User: The target is glutaredoxin: MAMTKTKELVSSNAVVVFSKTYCPYCTSVKKLLDQLGAKYKVVELDTESDGSEIQTALAEWTGQRTVPNVFIGGKHIGGCDSTTAKHSQGQLVPLLTEAGAV

The starting nanobody is: EVQLVESGGRLVRTGGSLRLSCAASGYTSSTSNAGWFRQAPGKEREVVAAIFNRGDPTWYADSVKGRFTISRDNAKNTVYLQMNSLKPEDTAVYYCARDSDDDDDPGSAVDFDYWGQGTQVTVSS

Modelled complex:
Amino acid sequence: MAMTKTKELVSSNAVVVFSKTYCPYCTSVKKLLDQLGAKYKVVELDTESDGSEIQTALAEWTGQRTVPNVFIGGKHIGGCDSTTAKHSQGQLVPLLTEAGAV
Amino acid sequence: EVQLVESGGRLVRTGGSLRLSCAASGYTSSTSNAGWFRQAPGKEREVVAAIFNRGDPTWYADSVKGRFTISRDNAKNTVYLQMNSLKPEDTAVYYCARDSDDDDDPGSAVDFDYWGQGTQVTVSS
């Protein structure tokens, strides 16, 4: 159930950021996406009733249990450091464009 | 084996102060992200305060800002919650939580996988 929901969230949105409201690294990713004009879905795992099950599903699916956990165009991008690195390498905007998020 | 042991919870009067401690053992790193959570009877567990590994930034719930302070002593692998100006609505079981060992993980990530068993704080009128 949580795995199906997690995959549906990823497949039905151009960008998904799995997040926790108190996480400064999640805030940094959101700010970067805002600066780029990207549309993105946020799932705040600390406020979702099944947030812990979603987090477990993400770990099983991607190998990453931590937040932020970012997907663009259905592709697992990673966390804050991975997303920032793709941007500095000139790779993030093309991924966002391909997914239709910008 | 990672273990988190909270201590310091007790009965205090409204307006009083209390300091909670969370000692960790079994970690290879003393600088993982840490948080204090609480759960009042009939309510969901909520985050109260957190401290993060990159530069020790802190986060506080609006209901405790200005009254509670999270801090840590890395040499003792211990996280603290100083609670001042306590109110009856602060009554709860307080849990400490910490990330997995950071050795394999970048410092820009949070999972809060380890939890203590909790310590009861009761604030009487």
């Amino acid at each position: 159930m949580a795995m199906t929901k997690t995959k549906e969230l990823v497949s039905s949105n151009a960008v998904v950021v799995f997040s926790k409201t108190y996480c400064p690294y999640c805030t940094s990713v959101k700010k970067l996406l805002d600066q780029l004009g990207a549309k993105y879905k946020v799932v705040e795992l600390d406020t979702e009733s099944d947030g812990s099950e979603i987090q477990t599903a993400l770990a099983e699916w991607t190998g990453q249990r931590t937040v932020p956990n970012v997907f663009i165009g259905g592709k697992h991008i990673g966390g804050c450091d991975s997303t920032t690195a793709k941007h500095s390498q000139g790779q993030l905007v093309p991924l966002l464009t391909e997914a239709g998020a910008v | 084996e990672v273990q988190l042991v909270e201590s310091g919870g007790r009965l205090v009067r409204t307006g009083g102060s209390l300091r909670l401690s969370c000692a960790a053992s079994g970690y290879t790193s003393s600088t993982s992200n840490a948080g204090w959570f609480r759960q009042a009877p009939g309510k969901e567990r909520e985050v109260v305060a957190a401290i993060f590994n990159r530069g020790d930034p802190t986060w506080y719930a609006d209901s405790v800002k200005g009254r509670f302070t999270i801090s840590r002593d890395n040499a003792k692998n211990t996280v603290y919650l100083q609670m001042n100006s306590l109110k009856p609505e602060d009554t709860a079981v307080y849990y400490c939580a910490r990330d997995s060992d950071d050795d394999d993980d970048p410092g820009s990530a949070v999972d809060f996988d380890y939890w203590g068993q909790g310590t009861q704080v009761t604030v009487s009128s």

Model: All structures and outcomes here come from computed predictions of the interface, not from measurements.

User: What happens to binding if we go with S108→F in the nanobody's CDR3?

Model: Predicted binding gets weaker, so the starting design remains the reference. Serine lies against target Y25 and C80 and hydrogen-bonds to target D81. Phenylalanine cannot make that bond and may be too bulky, though the variant has no reliable pose to check.

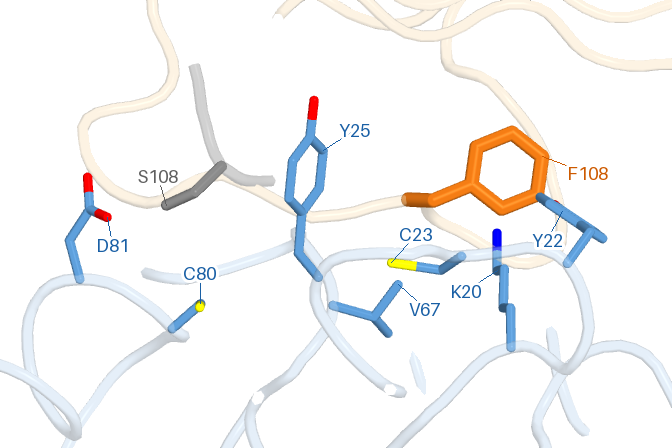
S108→F overlaid on the earlier pose near target Y25, C80 and D81, with the old side chain gray, the new one orange and target residues blue. The close-ups each come from a single predicted structure, whose polar contacts are dashed; the discussion ignores those that don't recur across predictions.

User: True or false: P106→D in CDR3 would outperform the reference.

Model: False, the two are predicted to tie, and the reference stays. Proline only grazes target D81, while aspartate hydrogen-bonds to the target backbone from G79 to S82 and to the S82 side chain. Repulsion from the nearby D81 may offset those gains.

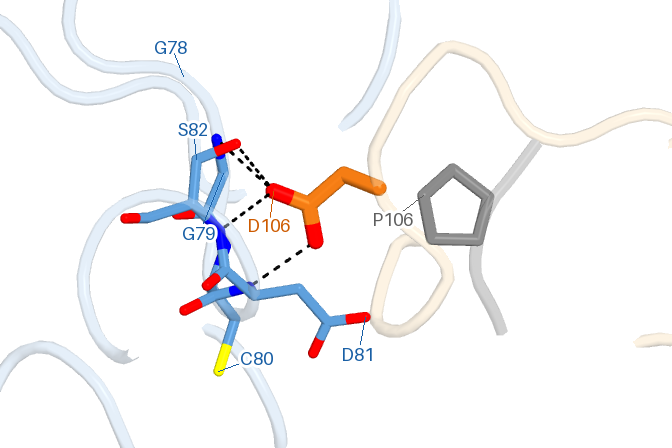
P106→D beside target G78 through S82.

User: Is this binder improved by G107→H?

Model: It appears not; predicted binding is about the same. Glycine's backbone hydrogen-bonds to target Y25, whereas histidine rests against that ring and bonds to target D81. The pose shifts, adding contacts but breaking others, including binder R54's salt bridge to D81, so the changes may cancel.

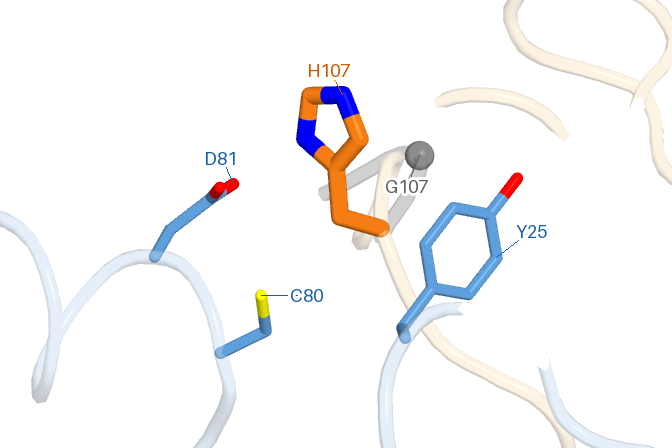
G107→H with target Y25, C80 and D81.

User: Would F52→Y in CDR2 bind less well than the reference?

Model: Yes, far less well in the prediction. Phenylalanine nestles against target Y22, C23, P24 and Y25. The variant cannot be placed reliably, but this snug patch may have no room for an added polar hydroxyl.

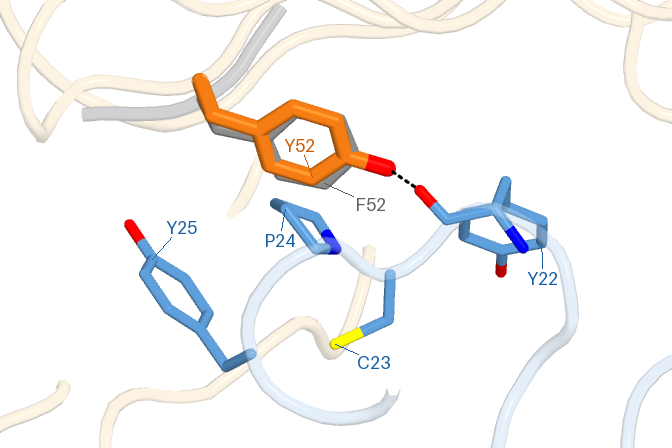
F52→Y with target Y22 through Y25.

User: Does F52→P/N53→I compromise recognition of the target?

Model: Yes, predicted recognition suffers badly, and no dependable pose emerges. The design gives up both the F52 ring and the N53 amide that hydrogen-bonds to target Y25. Either loss could matter, and their effects cannot be separated.

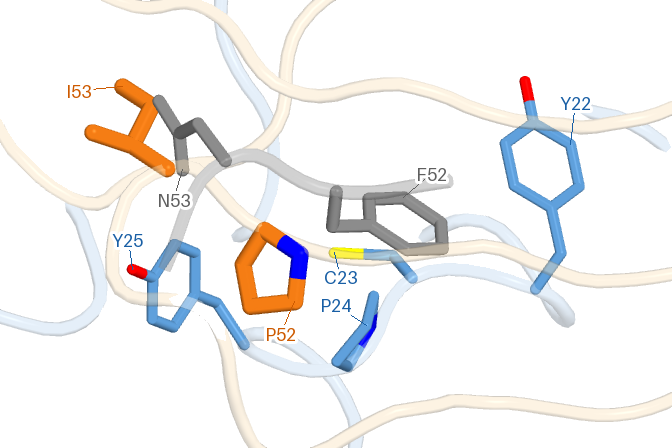
F52→P/N53→I with target Y22 through Y25.

User: What happens with F112→V in CDR3?

Model: Binding is expected to weaken. Phenylalanine leans on target Y22, and the shorter valine probably covers that ring less well, although its placement is uncertain.

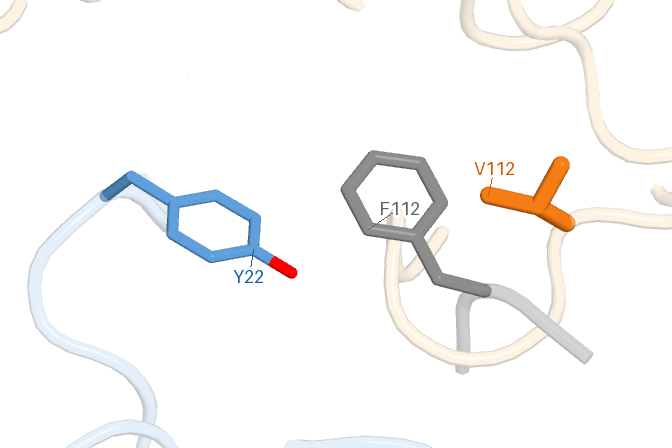
F112→V beside target Y22.

User: True or false: P106→D/A109→V would outperform the reference.

Model: True, it is predicted to bind better and becomes the reference. Alanine touches target T66; in the shifted pose, valine sits against target C23 and Y25 and pairs backbone to backbone with target V67, taking over binder V110's role. D106 hydrogen-bonds along target G79 to S82, at the start of a helix, where aspartate is often favored. Since P106→D alone ties, the gain seems to need valine, by itself or together with aspartate.

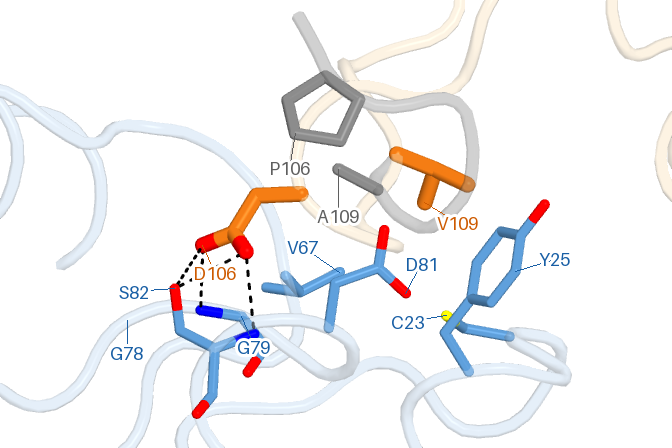
P106→D/A109→V with target C23, Y25, V67, G79, D81 and S82.

User: Is this new reference improved by S108→E?

Model: It appears not; modelled binding worsens sharply. Serine now hydrogen-bonds to target T66 and fits against T66 and V67. Glutamate instead meets target Y25, and neighboring contacts rearrange, suggesting that the long, charged side chain unsettles the loop.

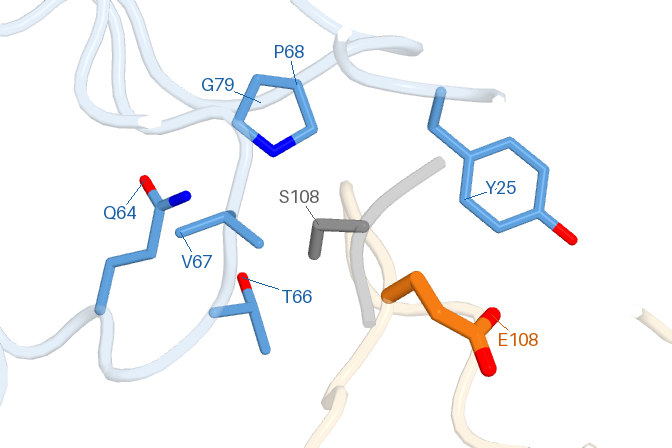
S108→E with target Y25, T66 and V67.

User: Would F52→H/D106→E bind less well than the reference?

Model: Yes, predicted binding is far weaker, with no trustworthy pose. Histidine puts a more polar ring where phenylalanine meets target Y22 and P24, and glutamate may overreach aspartate's bonds around target G79 and S82. Either could be responsible.

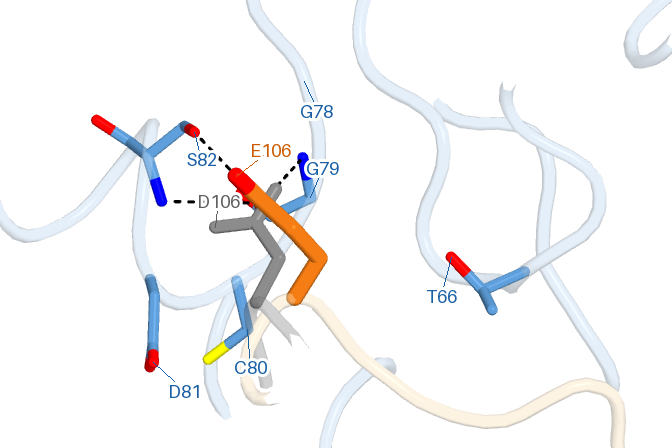
D106→E with target T66 and G78 through S82.

User: Does D104→E in CDR3 compromise recognition?

Model: Yes, predicted recognition is weaker. Aspartate touches and hydrogen-bonds to target Y25, while glutamate finds no lasting contact. Binder D111 also loses its bond to target Q55. The charge is unchanged, so side-chain length or loop shape probably matters.

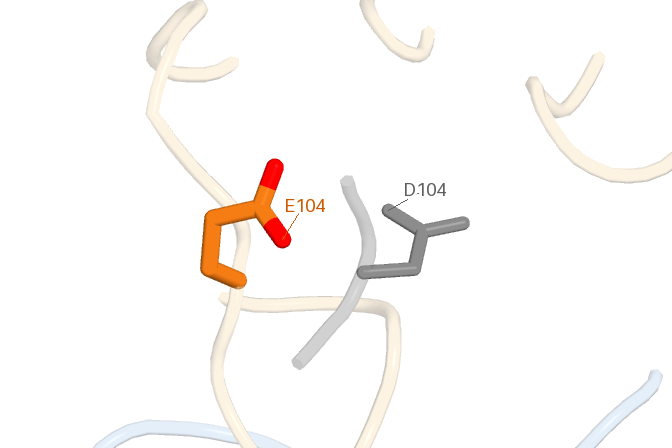
D104→E with the old binder overlaid on the new pose and no target residue near enough to draw.

User: What happens if we go with D104→L/S108→N?

Model: Computed binding gets weaker. Leucine loses aspartate's hold on target Y25, and asparagine touches target T66 without serine's hydrogen bond. Binder D111's salt bridge to target R65 also disappears. These polar losses may explain the drop, but neither mutation is isolated.

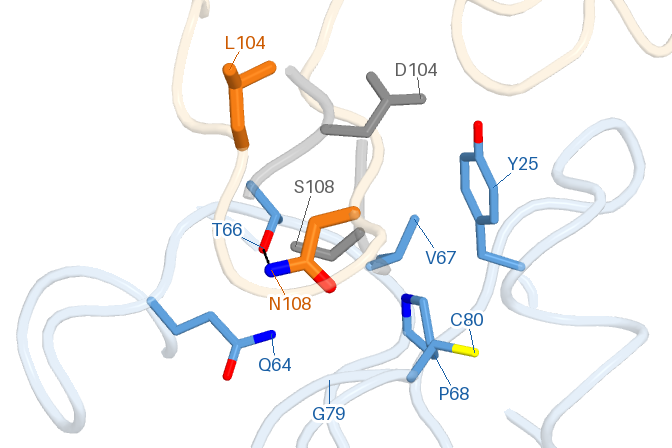
D104→L/S108→N with target Y25, T66 and V67.

User: True or false: D104→S/D111→Y would outperform the reference.

Model: False, it is predicted to underperform. Serine does not keep aspartate's contact with target Y25. D111 forms salt bridges with target K20 and R65 and a hydrogen bond with target Q55, whereas tyrosine merely lies against Q55 and R65. That basic patch plausibly prefers an acid, though both mutations may contribute.

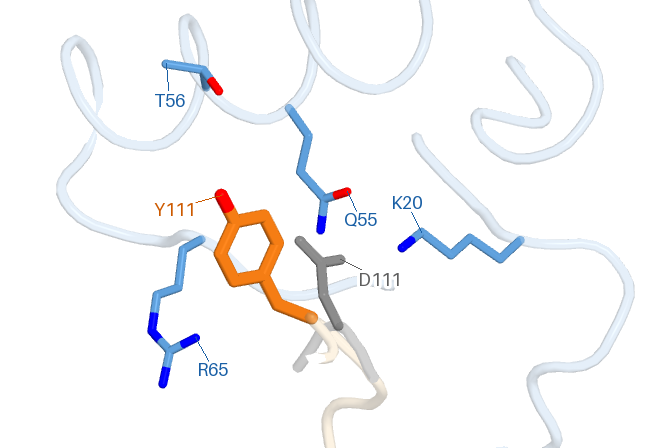
D111→Y with target K20, Q55, T56 and R65.

User: Is the binder improved by G107→A?

Model: It appears not; predicted binding worsens. Glycine's backbone bonds to target C80 and D81. Alanine keeps the D81 bond and touches target Y25, but both it and binder D106 lose their backbone pairing with C80. In this pose, even a methyl group may disturb the loop's fit.

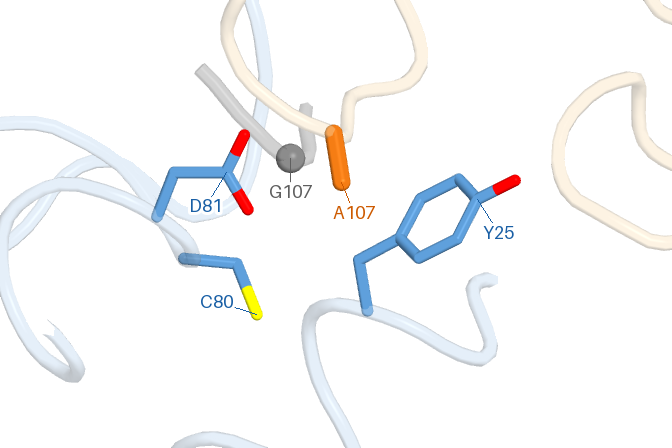
G107→A with target Y25, C80 and D81.

User: Would N53→Y/W59→V in CDR2 bind less well than the reference?

Model: Yes, much less well, as modelled. N53 only brushes target Y25, and tyrosine makes no stable contact. Valine still touches target Y22 but lacks tryptophan's hydrogen bond to the target T21 backbone. That is the clearer loss, though the pair does not establish which mutation is responsible.

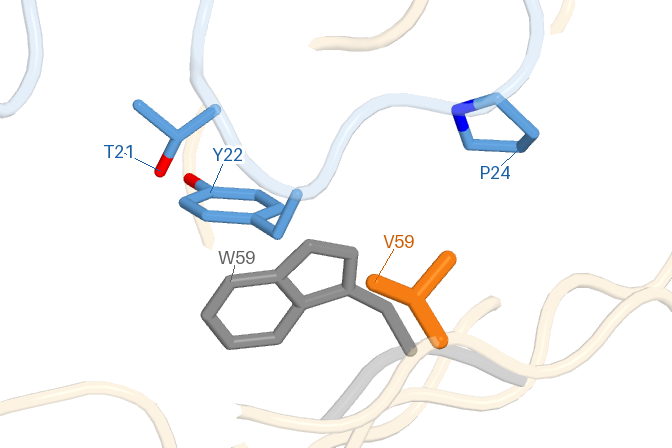
W59→V with target T21, Y22 and P24.

User: Does W59→M alone compromise recognition?

Model: Yes, predicted recognition is severely compromised, and the pose is unresolved. Methionine is hydrophobic but has neither tryptophan's broad ring for target Y22 nor its NH for target T21, which suggests that hydrophobicity alone is insufficient.

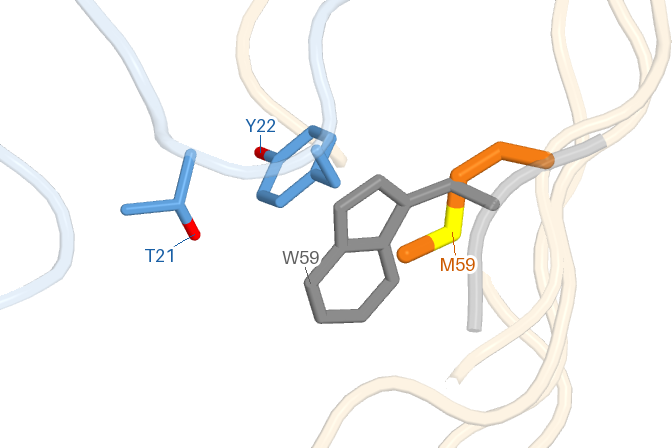
W59→M with target T21 and Y22.

User: What happens to binding with V110→G in CDR3?

Model: It is predicted to improve, making this the reference. Valine rests on target T66, which glycine hardly reaches, and binder D104 loses its contacts with target Y25. The contacts do not explain the gain; perhaps glycine's flexibility eases strain beside binder V109.

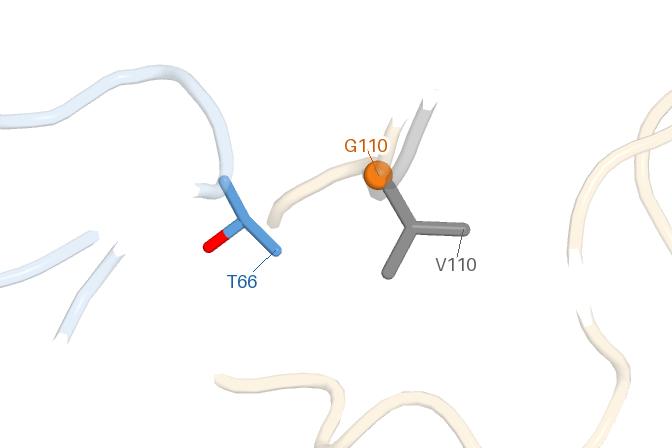
V110→G beside target T66.

User: True or false: S108→E on this background would outperform the reference.

Model: False, it is expected to underperform. Glutamate keeps serine's hydrogen bond to target T66 but trades contact with target V67 for G79, and binder G107 loses its backbone bond to target C80. Again, the larger side chain seems to displace the loop.

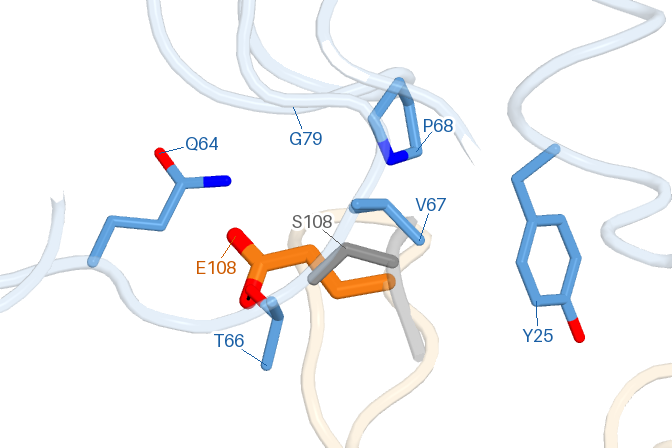
S108→E with target T66, V67, P68 and G79.

User: Which design is best overall?

Model: The one carrying P106→D/A109→V/V110→G. It is predicted to bind far better than the start, with moderate confidence in the modelled interface.

Its sequence is: EVQLVESGGRLVRTGGSLRLSCAASGYTSSTSNAGWFRQAPGKEREVVAAIFNRGDPTWYADSVKGRFTISRDNAKNTVYLQMNSLKPEDTAVYYCARDSDDDDDDGSVGDFDYWGQGTQVTVSS

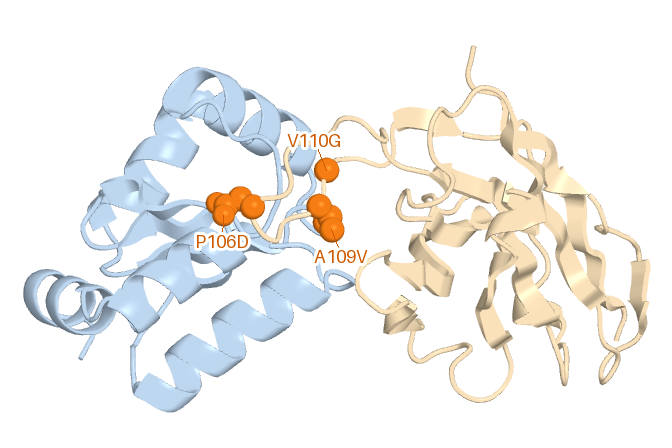
The final complex, with the target pale blue, the binder pale orange and side chains that differ from the start as orange spheres.

User: What does this target want from a binder?

Model: The predictions favor aromatic side chains around target Y22 and P24, supplied by binder F52, W59 and F112, with W59 also bonding to the target T21 backbone.

In CDR3, they favor aspartate at 106 against target G79 to S82, combined with valine at 109 against target C23, Y25 and the V67 backbone. Small residues suit the adjoining positions: glycine at 107 and 110, and serine at 108 beside target T66. Binder D111 complements target K20 and R65, while binder R54 pairs with target D81. Aspartate is also preferred at binder 104, although its contact with target Y25 appears dispensable.

The predictions argue against a more polar ring at binder 52, nonaromatic replacements at 59 or 112, a larger residue at 108, and a side chain at 107 once the loop pairs with target C80.